Engineer: The target is a carboxypeptidase regulatory-like domain-containing protein from Polaribacter: MKSLKIIAILSFLFFLNRCEDNSNDKELIICTQNFVYGLAINLTEKTTANPINGNIIIVAKDGNYEETLENSDPNMSFYGAGERKGTYIVTVTADNYKTFVSEPIIVTADECHVTTEKRTFELELK

The starting design is an antibody Fv: VH: QVQLVQSGAEVKKPGASVKVSCKASGYTFISSLIHWVRQAPGQGLEWMGRIIINDGDIKYAPRLQDRVTMTRDTSTSTVYMELSSLRSEDTAVYYCARQINSPLLKDYWGQGTTVTVSS VL: DVVMTQSPLSLPVTLGQPASISCKSSQSLVDSNGDTQLNWFQQRPGQSPRRLIYEASNRDSGVPDRFSGSGSGTDFTLKISRVEAEDVGVYYCMQSFQSPITFGQGTRLEIK

Backbone model:
Amino acid sequence: MKSLKIIAILSFLFFLNRCEDNSNDKELIICTQNFVYGLAINLTEKTTANPINGNIIIVAKDGNYEETLENSDPNMSFYGAGERKGTYIVTVTADNYKTFVSEPIIVTADECHVTTEKRTFELELK
Amino acid sequence: QVQLVQSGAEVKKPGASVKVSCKASGYTFISSLIHWVRQAPGQGLEWMGRIIINDGDIKYAPRLQDRVTMTRDTSTSTVYMELSSLRSEDTAVYYCARQINSPLLKDYWGQGTTVTVSS
Amino acid sequence: DVVMTQSPLSLPVTLGQPASISCKSSQSLVDSNGDTQLNWFQQRPGQSPRRLIYEASNRDSGVPDRFSGSGSGTDFTLKISRVEAEDVGVYYCMQSFQSPITFGQGTRLEIK
Repeated sequence: MKSLKIIAILSFLFFLNRCEDNSNDKELIICTQNFVYGLAINLTEKTTANPINGNIIIVAKDGNYEETLENSDPNMSFYGAGERKGTYIVTVTADNYKTFVSEPIIVTADECHVTTEKRTFELELK
Repeated sequence: QVQLVQSGAEVKKPGASVKVSCKASGYTFISSLIHWVRQAPGQGLEWMGRIIINDGDIKYAPRLQDRVTMTRDTSTSTVYMELSSLRSEDTAVYYCARQINSPLLKDYWGQGTTVTVSS
Repeated sequence: DVVMTQSPLSLPVTLGQPASISCKSSQSLVDSNGDTQLNWFQQRPGQSPRRLIYEASNRDSGVPDRFSGSGSGTDFTLKISRVEAEDVGVYYCMQSFQSPITFGQGTRLEIK
């Protein structure tokens, strides 16, 4: 009885000790120091394809995470999800336009940066 | 609109530590990164490090990594830089800056914090 | 570390004339996407720096079109087509290709 229990314990520990990772594949990965956005959102008016004027608010949500996207100039792309993976639902509100809600947008990353997901949304007048 | 407001000037003795704060407003703080850059009197710019706000990922300049600590407080939208074991050559203006390495979106800088280290 | 070397370090210019500032990196700044991780900053007297150019040639929002950046690989140039009084200050190139991020020594632009 005692010897059988000892053999079983040693065999189990022996199997655990054989799990070795003989590669350190994260060594020597060199990434650029740029800050990459996961979302790049353009807006156009559905009937005219013209840029949207007025107050624009674009919110991206991934579960409990929420951010407001930014742009540098009027009529330029809105950016967010900086170096952040996730599955985003994007909501656009703008003066005189119906609220737009996107399909889920999946932002992925490699070891260095997210891959930017570009979208153009067409807004409808109220 | 976007503002980065830094804590006031500091006078320190060699061997002391200094902690500079940088409070952000006017944008979604957690979706950005903050750099710290210093400038000794009459000298150029020296990058000290940066912190990505959403996950707290940090890179330090290797020359400073044993003496610099960066932290963030998302509840107050504030980033901190602490430099320990101060020397006279640490006398500089210390800047926080948003996203100086980000294509497409504009950079914003704090007003600078003068730290003077003198015996 | 990537060494950034600017020339000239002092640049007196007659108002209304062009100015040209050189920046050389100790290695290529072109990433795997073909983008060049080179930025130009302006620091006016008594002010914080601001970025003028990203990715070697793209002007930031609100930067006058008299500023232009060019170059690739290791050799870069910032040009001001017509210097104005407000352009007085120190100009820095900066690489964001690899850590640590490094700046050139600066070029002081003055009106003579």

How does it sit?

Analyst: Every structure and change in binding here is a computational prediction, not a measurement. Numbering runs sequentially along each chain. Heavy-chain CDR3 lies across the target's Gln33, Asn34, Phe35 and Tyr37 and reaches the strands carrying Glu70, Ser72 and Tyr79. Heavy-chain CDR1 meets target Tyr65, Glu67 and Phe35, while CDR2 reaches Gly82 and Arg84. The light chain gathers mainly around target Thr32 to Asn34.

Engineer: What happens with heavy-chain N54T and S102D plus light-chain D31I?

Analyst: That variant scores below the starting design, which remains the template. Heavy-chain Thr54 keeps asparagine's contacts with target Gly82 and Arg84, and light-chain Ile31 still touches target Thr32. Heavy-chain residue 102 trades packing against target Phe35 for a hydrogen bond and packing with Tyr37. Other contacts come and go, and no single substitution can be blamed.

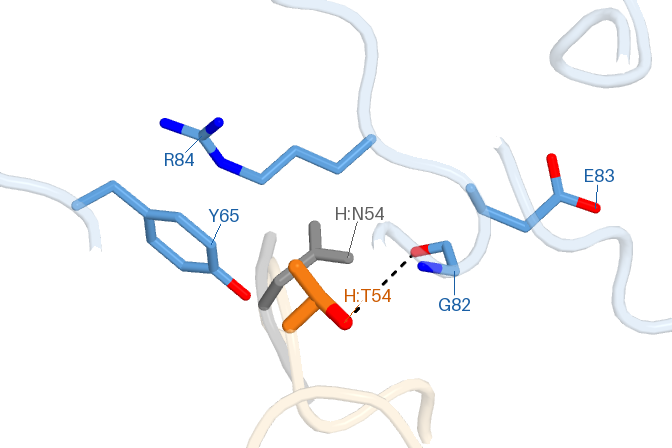
Heavy-chain N54T, with the old side chain gray, the new one orange, and target Tyr65, Gly82, Glu83 and Arg84 blue. These views use one predicted model apiece and draw its polar contacts as dashes; some don't hold up in repeat predictions, and the text doesn't count them.

Engineer: And heavy-chain T28L, I30S and N54E?

Analyst: Predicted affinity is lower. Heavy-chain Glu54 forms a salt bridge with target Arg84 but gives up the hydrogen bond to the Gly82 backbone. In CDR1, Leu28 lacks threonine's hydrogen bond to the target's Thr68 backbone, and the small Ser30 hardly reaches target Tyr65. Those losses may outweigh the charge pair.

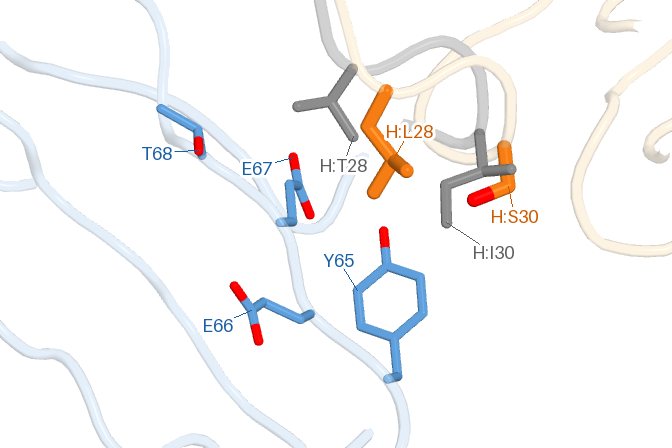
Heavy-chain T28L and I30S beside target Tyr65, Glu66, Glu67 and Thr68.

Engineer: What about heavy-chain S32D alone?

Analyst: It is expected to hurt. Serine only grazes target Phe35, and aspartate finds no lasting partner. Heavy-chain Ile52 and Gln99 also lose their packing against that ring, so a charge here may unsettle its nonpolar surroundings.

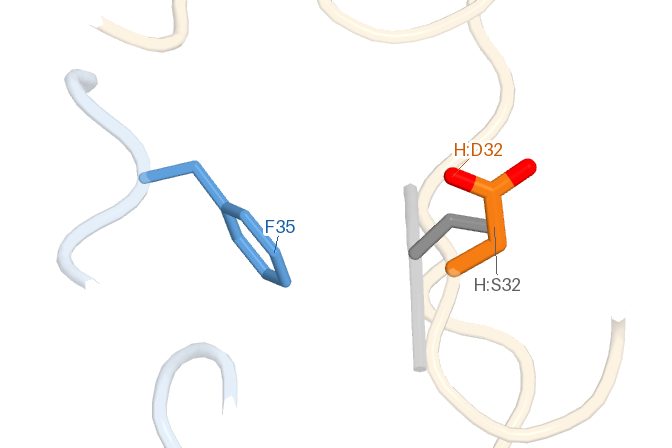
Heavy-chain S32D near target Phe35.

Engineer: Next door, heavy-chain S31L?

Analyst: It scores far below the template. Leucine keeps serine's contact with target Glu67, adds Leu69, and hydrogen-bonds to Tyr37 through its backbone. However, heavy-chain Thr28 lets go of target Glu67 and Thr68, suggesting that the extra bulk displaces CDR1.

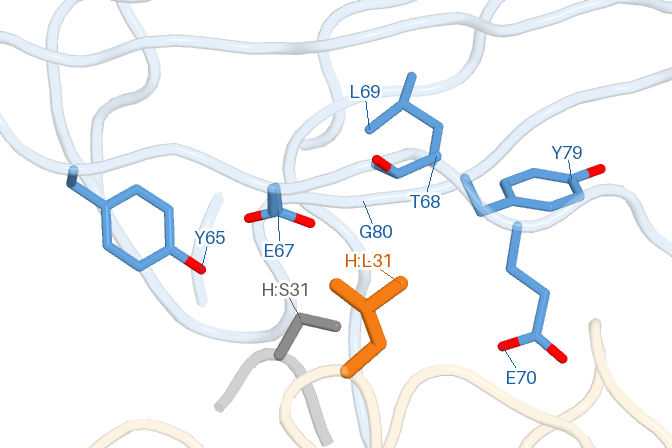
Heavy-chain S31L among target residues including Glu67, Thr68 and Leu69.

Engineer: How do light-chain S96D, F97P and I101V fare together?

Analyst: They underperform in silico. Light-chain residue 96 loses its backbone-to-backbone hydrogen bond with target Gln33, and proline only brushes target Thr32, where phenylalanine rests. Valine preserves isoleucine's contact with Gln33. Light-chain CDR3 seems to loosen, though the substitutions' effects cannot be separated.

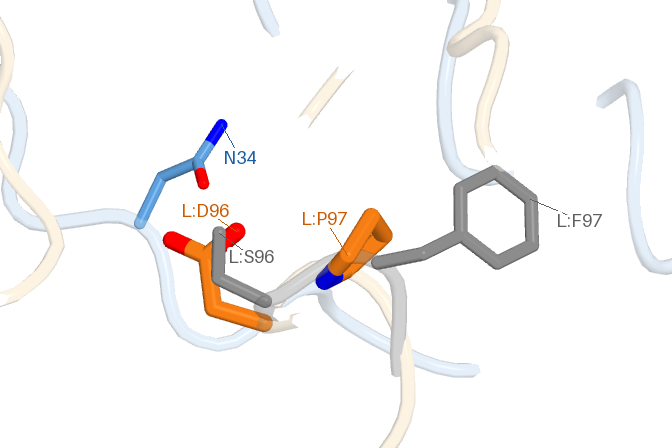
Light-chain F97P and S96D near target Asn34, with the old binder overlaid on the new pose.

Engineer: What does heavy-chain L104Y do?

Analyst: It scores above the starting design and becomes the template. Leucine contacts target Tyr79, whereas tyrosine lies against Tyr37, Met76 and Tyr79. The broader ring probably covers this aromatic, largely nonpolar patch well enough to offset its lost backbone hydrogen bond to target Ser72.

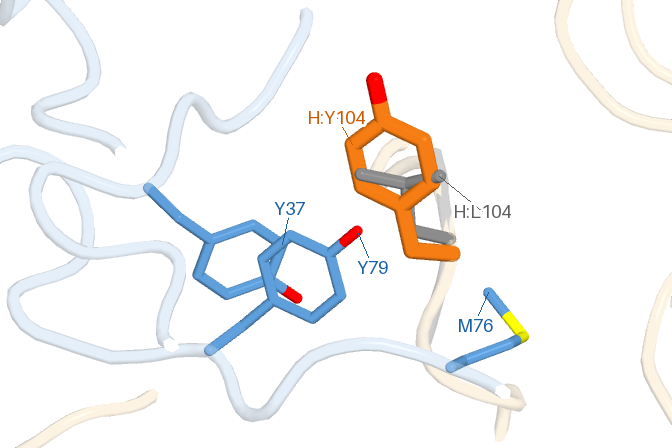
Heavy-chain L104Y with target Tyr37, Met76 and Tyr79.

Engineer: And light-chain S96L on that template?

Analyst: Predicted affinity is higher, so it is carried forward. Leucine retains serine's backbone hydrogen bond and packing with target Gln33 and also reaches Asn34. It likely fills space beside the target loop without disturbing the backbone pairing.

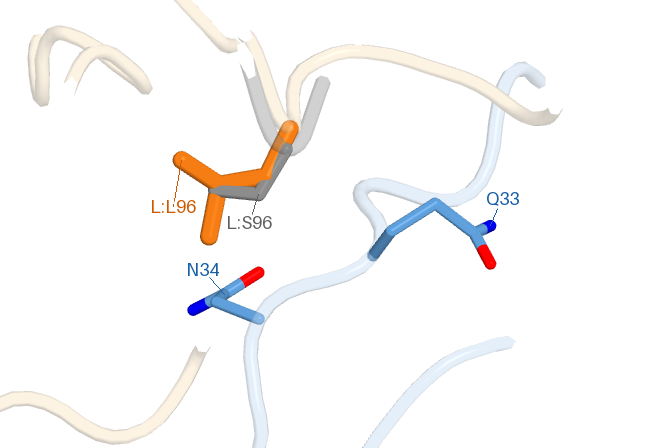
Light-chain S96L beside target Gln33 and Asn34.

Engineer: What about heavy-chain L33P, N54H and Y104E?

Analyst: The variant outperforms the template in silico and replaces it. Proline, like leucine, rests against target Phe35. Asparagine has only faint contact with target Tyr65 and Arg84 in the outgoing template, while histidine packs against both and hydrogen-bonds to the Gly82 backbone. Glutamate gives up target Met76, keeps Tyr37 and Tyr79, and restores the backbone bond to Ser72. Target Glu70 also swaps a salt bridge with heavy-chain Arg98 for hydrogen bonds with heavy-chain Thr28. The credit belongs to the combination.

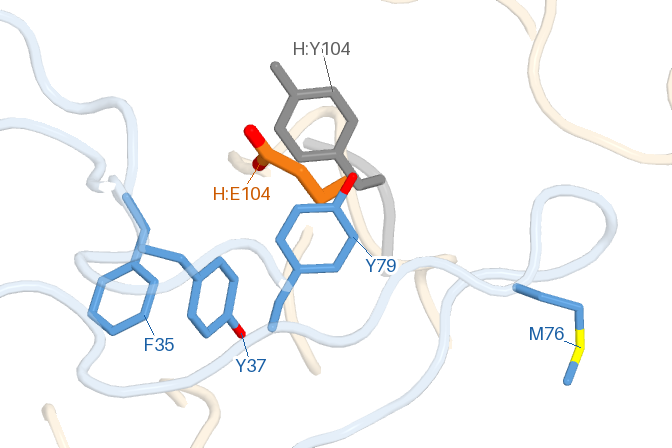
Heavy-chain Y104E with target Phe35, Tyr37, Met76 and Tyr79.

Engineer: How does light-chain Q37S compare?

Analyst: It scores about level, and the template stays. Glutamine lies against target Thr32 and Asn34, while serine scarcely reaches Thr32. Those contacts apparently contribute little overall.

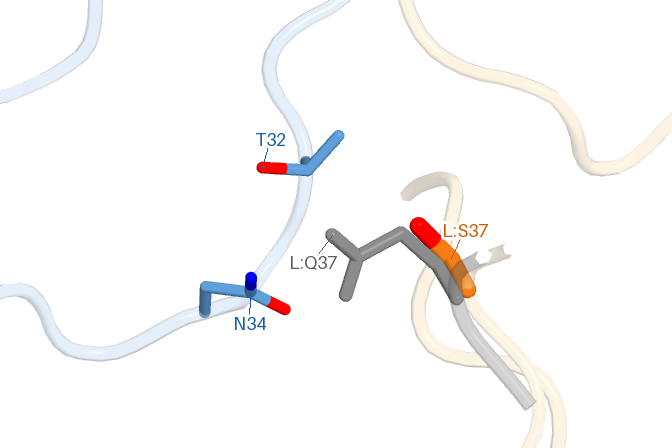
Light-chain Q37S near target Thr32 and Asn34.

Engineer: And heavy-chain S102N?

Analyst: Predicted affinity is essentially unchanged, so serine stays. Both residues hydrogen-bond to the backbone of target Phe35, and the packing moves from Phe35 to Tyr37, plausibly an even trade.

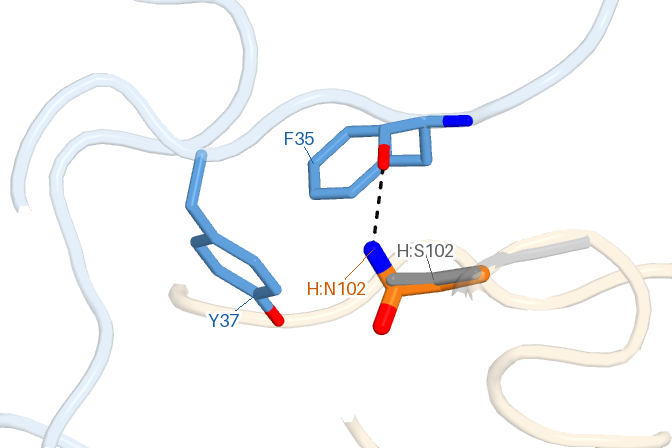
Heavy-chain S102N beside target Phe35 and Tyr37.

Engineer: What comes of heavy-chain P33F?

Analyst: It scores below the template. Phenylalanine keeps proline's contact with target Phe35 and adds Glu83. Meanwhile, target Glu70 leaves heavy-chain Thr28 and returns to heavy-chain Arg98. The large ring may shift CDR1 at a cost greater than the added packing repays.

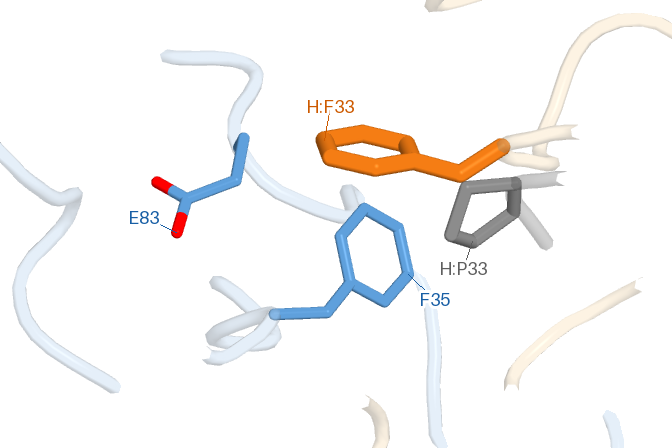
Heavy-chain P33F with target Phe35 and Glu83.

Engineer: Heavy-chain N101Q?

Analyst: It roughly ties with the template and is not kept. Glutamine still touches target Asn34 but loses asparagine's hydrogen bonds to the Gln33 and Phe35 backbones. The contacts do not explain why that costs so little.

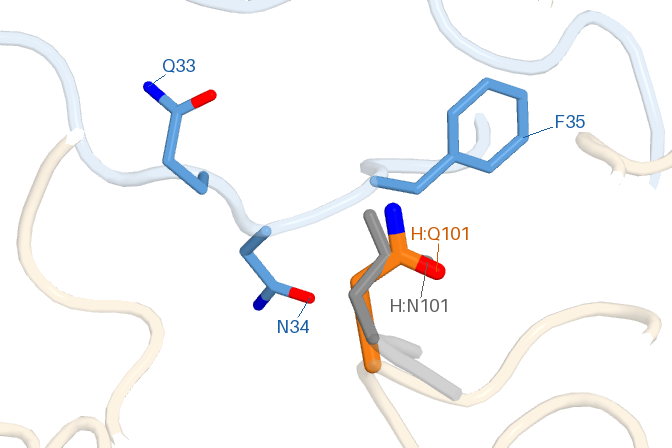
Heavy-chain N101Q beside target Gln33, Asn34 and Phe35.

Engineer: How about heavy-chain Y27T and N101Y with light-chain F97R?

Analyst: Predicted affinity is much lower. Heavy-chain residue 27 has little target contact either way. Heavy-chain Tyr101 spreads over target Gln33 to Phe35 but loses the backbone pairing with Phe35. Light-chain Arg97 replaces packing against target Thr32 with a hydrogen bond to the target's Ile30 backbone. CDR1 of the heavy chain also loses hydrogen bonds to target Glu70 and Tyr37. Several loops may be shifting, and the cause is not isolated.

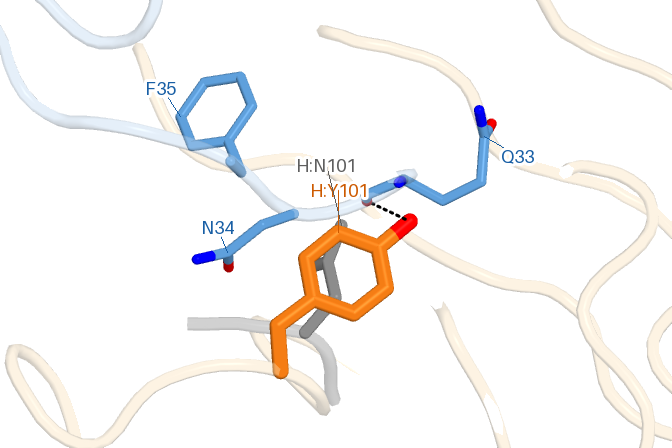
Heavy-chain N101Y with target Gln33, Asn34 and Phe35.

Engineer: And light-chain L96D?

Analyst: That substitution is expected to hurt. Aspartate keeps the backbone bond and packing with target Gln33 but loses leucine's reach to Asn34, and heavy-chain hydrogen bonds to target Tyr37 disappear. Since leucine scores above both serine and aspartate, a larger nonpolar side chain seems to suit this spot.

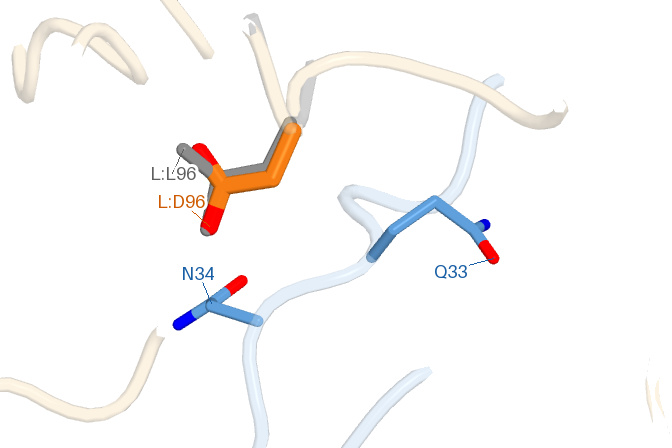
Light-chain L96D beside target Gln33 and Asn34.

Engineer: Which design comes out best overall?

Analyst: The one carrying heavy-chain L33P, N54H and L104E with light-chain S96L. It scores far above the start, and its interface is predicted with confidence: VH: QVQLVQSGAEVKKPGASVKVSCKASGYTFISSPIHWVRQAPGQGLEWMGRIIIHDGDIKYAPRLQDRVTMTRDTSTSTVYMELSSLRSEDTAVYYCARQINSPELKDYWGQGTTVTVSS VL: DVVMTQSPLSLPVTLGQPASISCKSSQSLVDSNGDTQLNWFQQRPGQSPRRLIYEASNRDSGVPDRFSGSGSGTDFTLKISRVEAEDVGVYYCMQLFQSPITFGQGTRLEIK

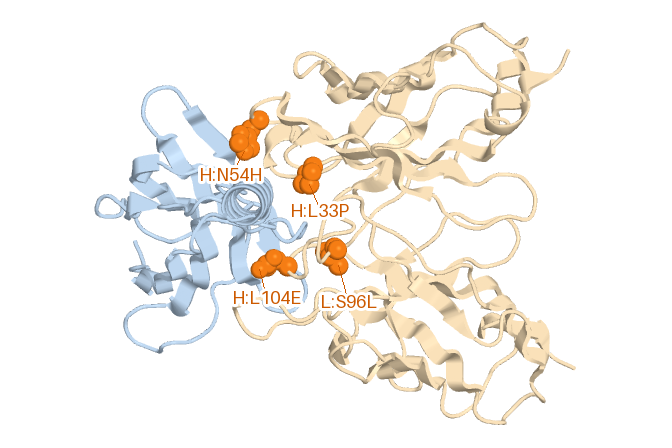
The whole final complex, with the target pale blue, the binder pale orange, and side chains that differ from the start as orange spheres.

Engineer: So what does this target want from a binder?

Analyst: The predictions favor holding the target loop from Thr32 to Tyr37 with both chains. On the light chain, that means nonpolar Leu96 against target Gln33 and Asn34, with its backbone hydrogen bond intact. Light-chain Phe97 covers target Thr32, and both variants replacing it score lower, though each carries other substitutions.

On the heavy chain, they favor a residue 104 that spans target Tyr37 and Tyr79. Tyrosine helps on its own, while glutamate is supported only together with compact Pro33 against target Phe35 and His54 against target Tyr65, Gly82 and Arg84. Heavy-chain positions 101 and 102 and light-chain position 37 tolerate the modest polar swaps tried.

They also favor keeping heavy-chain Thr28, Ser31 and Ser32 small, polar and uncharged, supplying hydrogen bonds to target Thr68, Glu70 and Tyr37. They disfavor bulk at heavy-chain 31, a large aromatic ring at heavy-chain 33, and aspartate at heavy-chain 32 or light-chain 96. An added contact is worth pursuing only after weighing what its neighbors lose.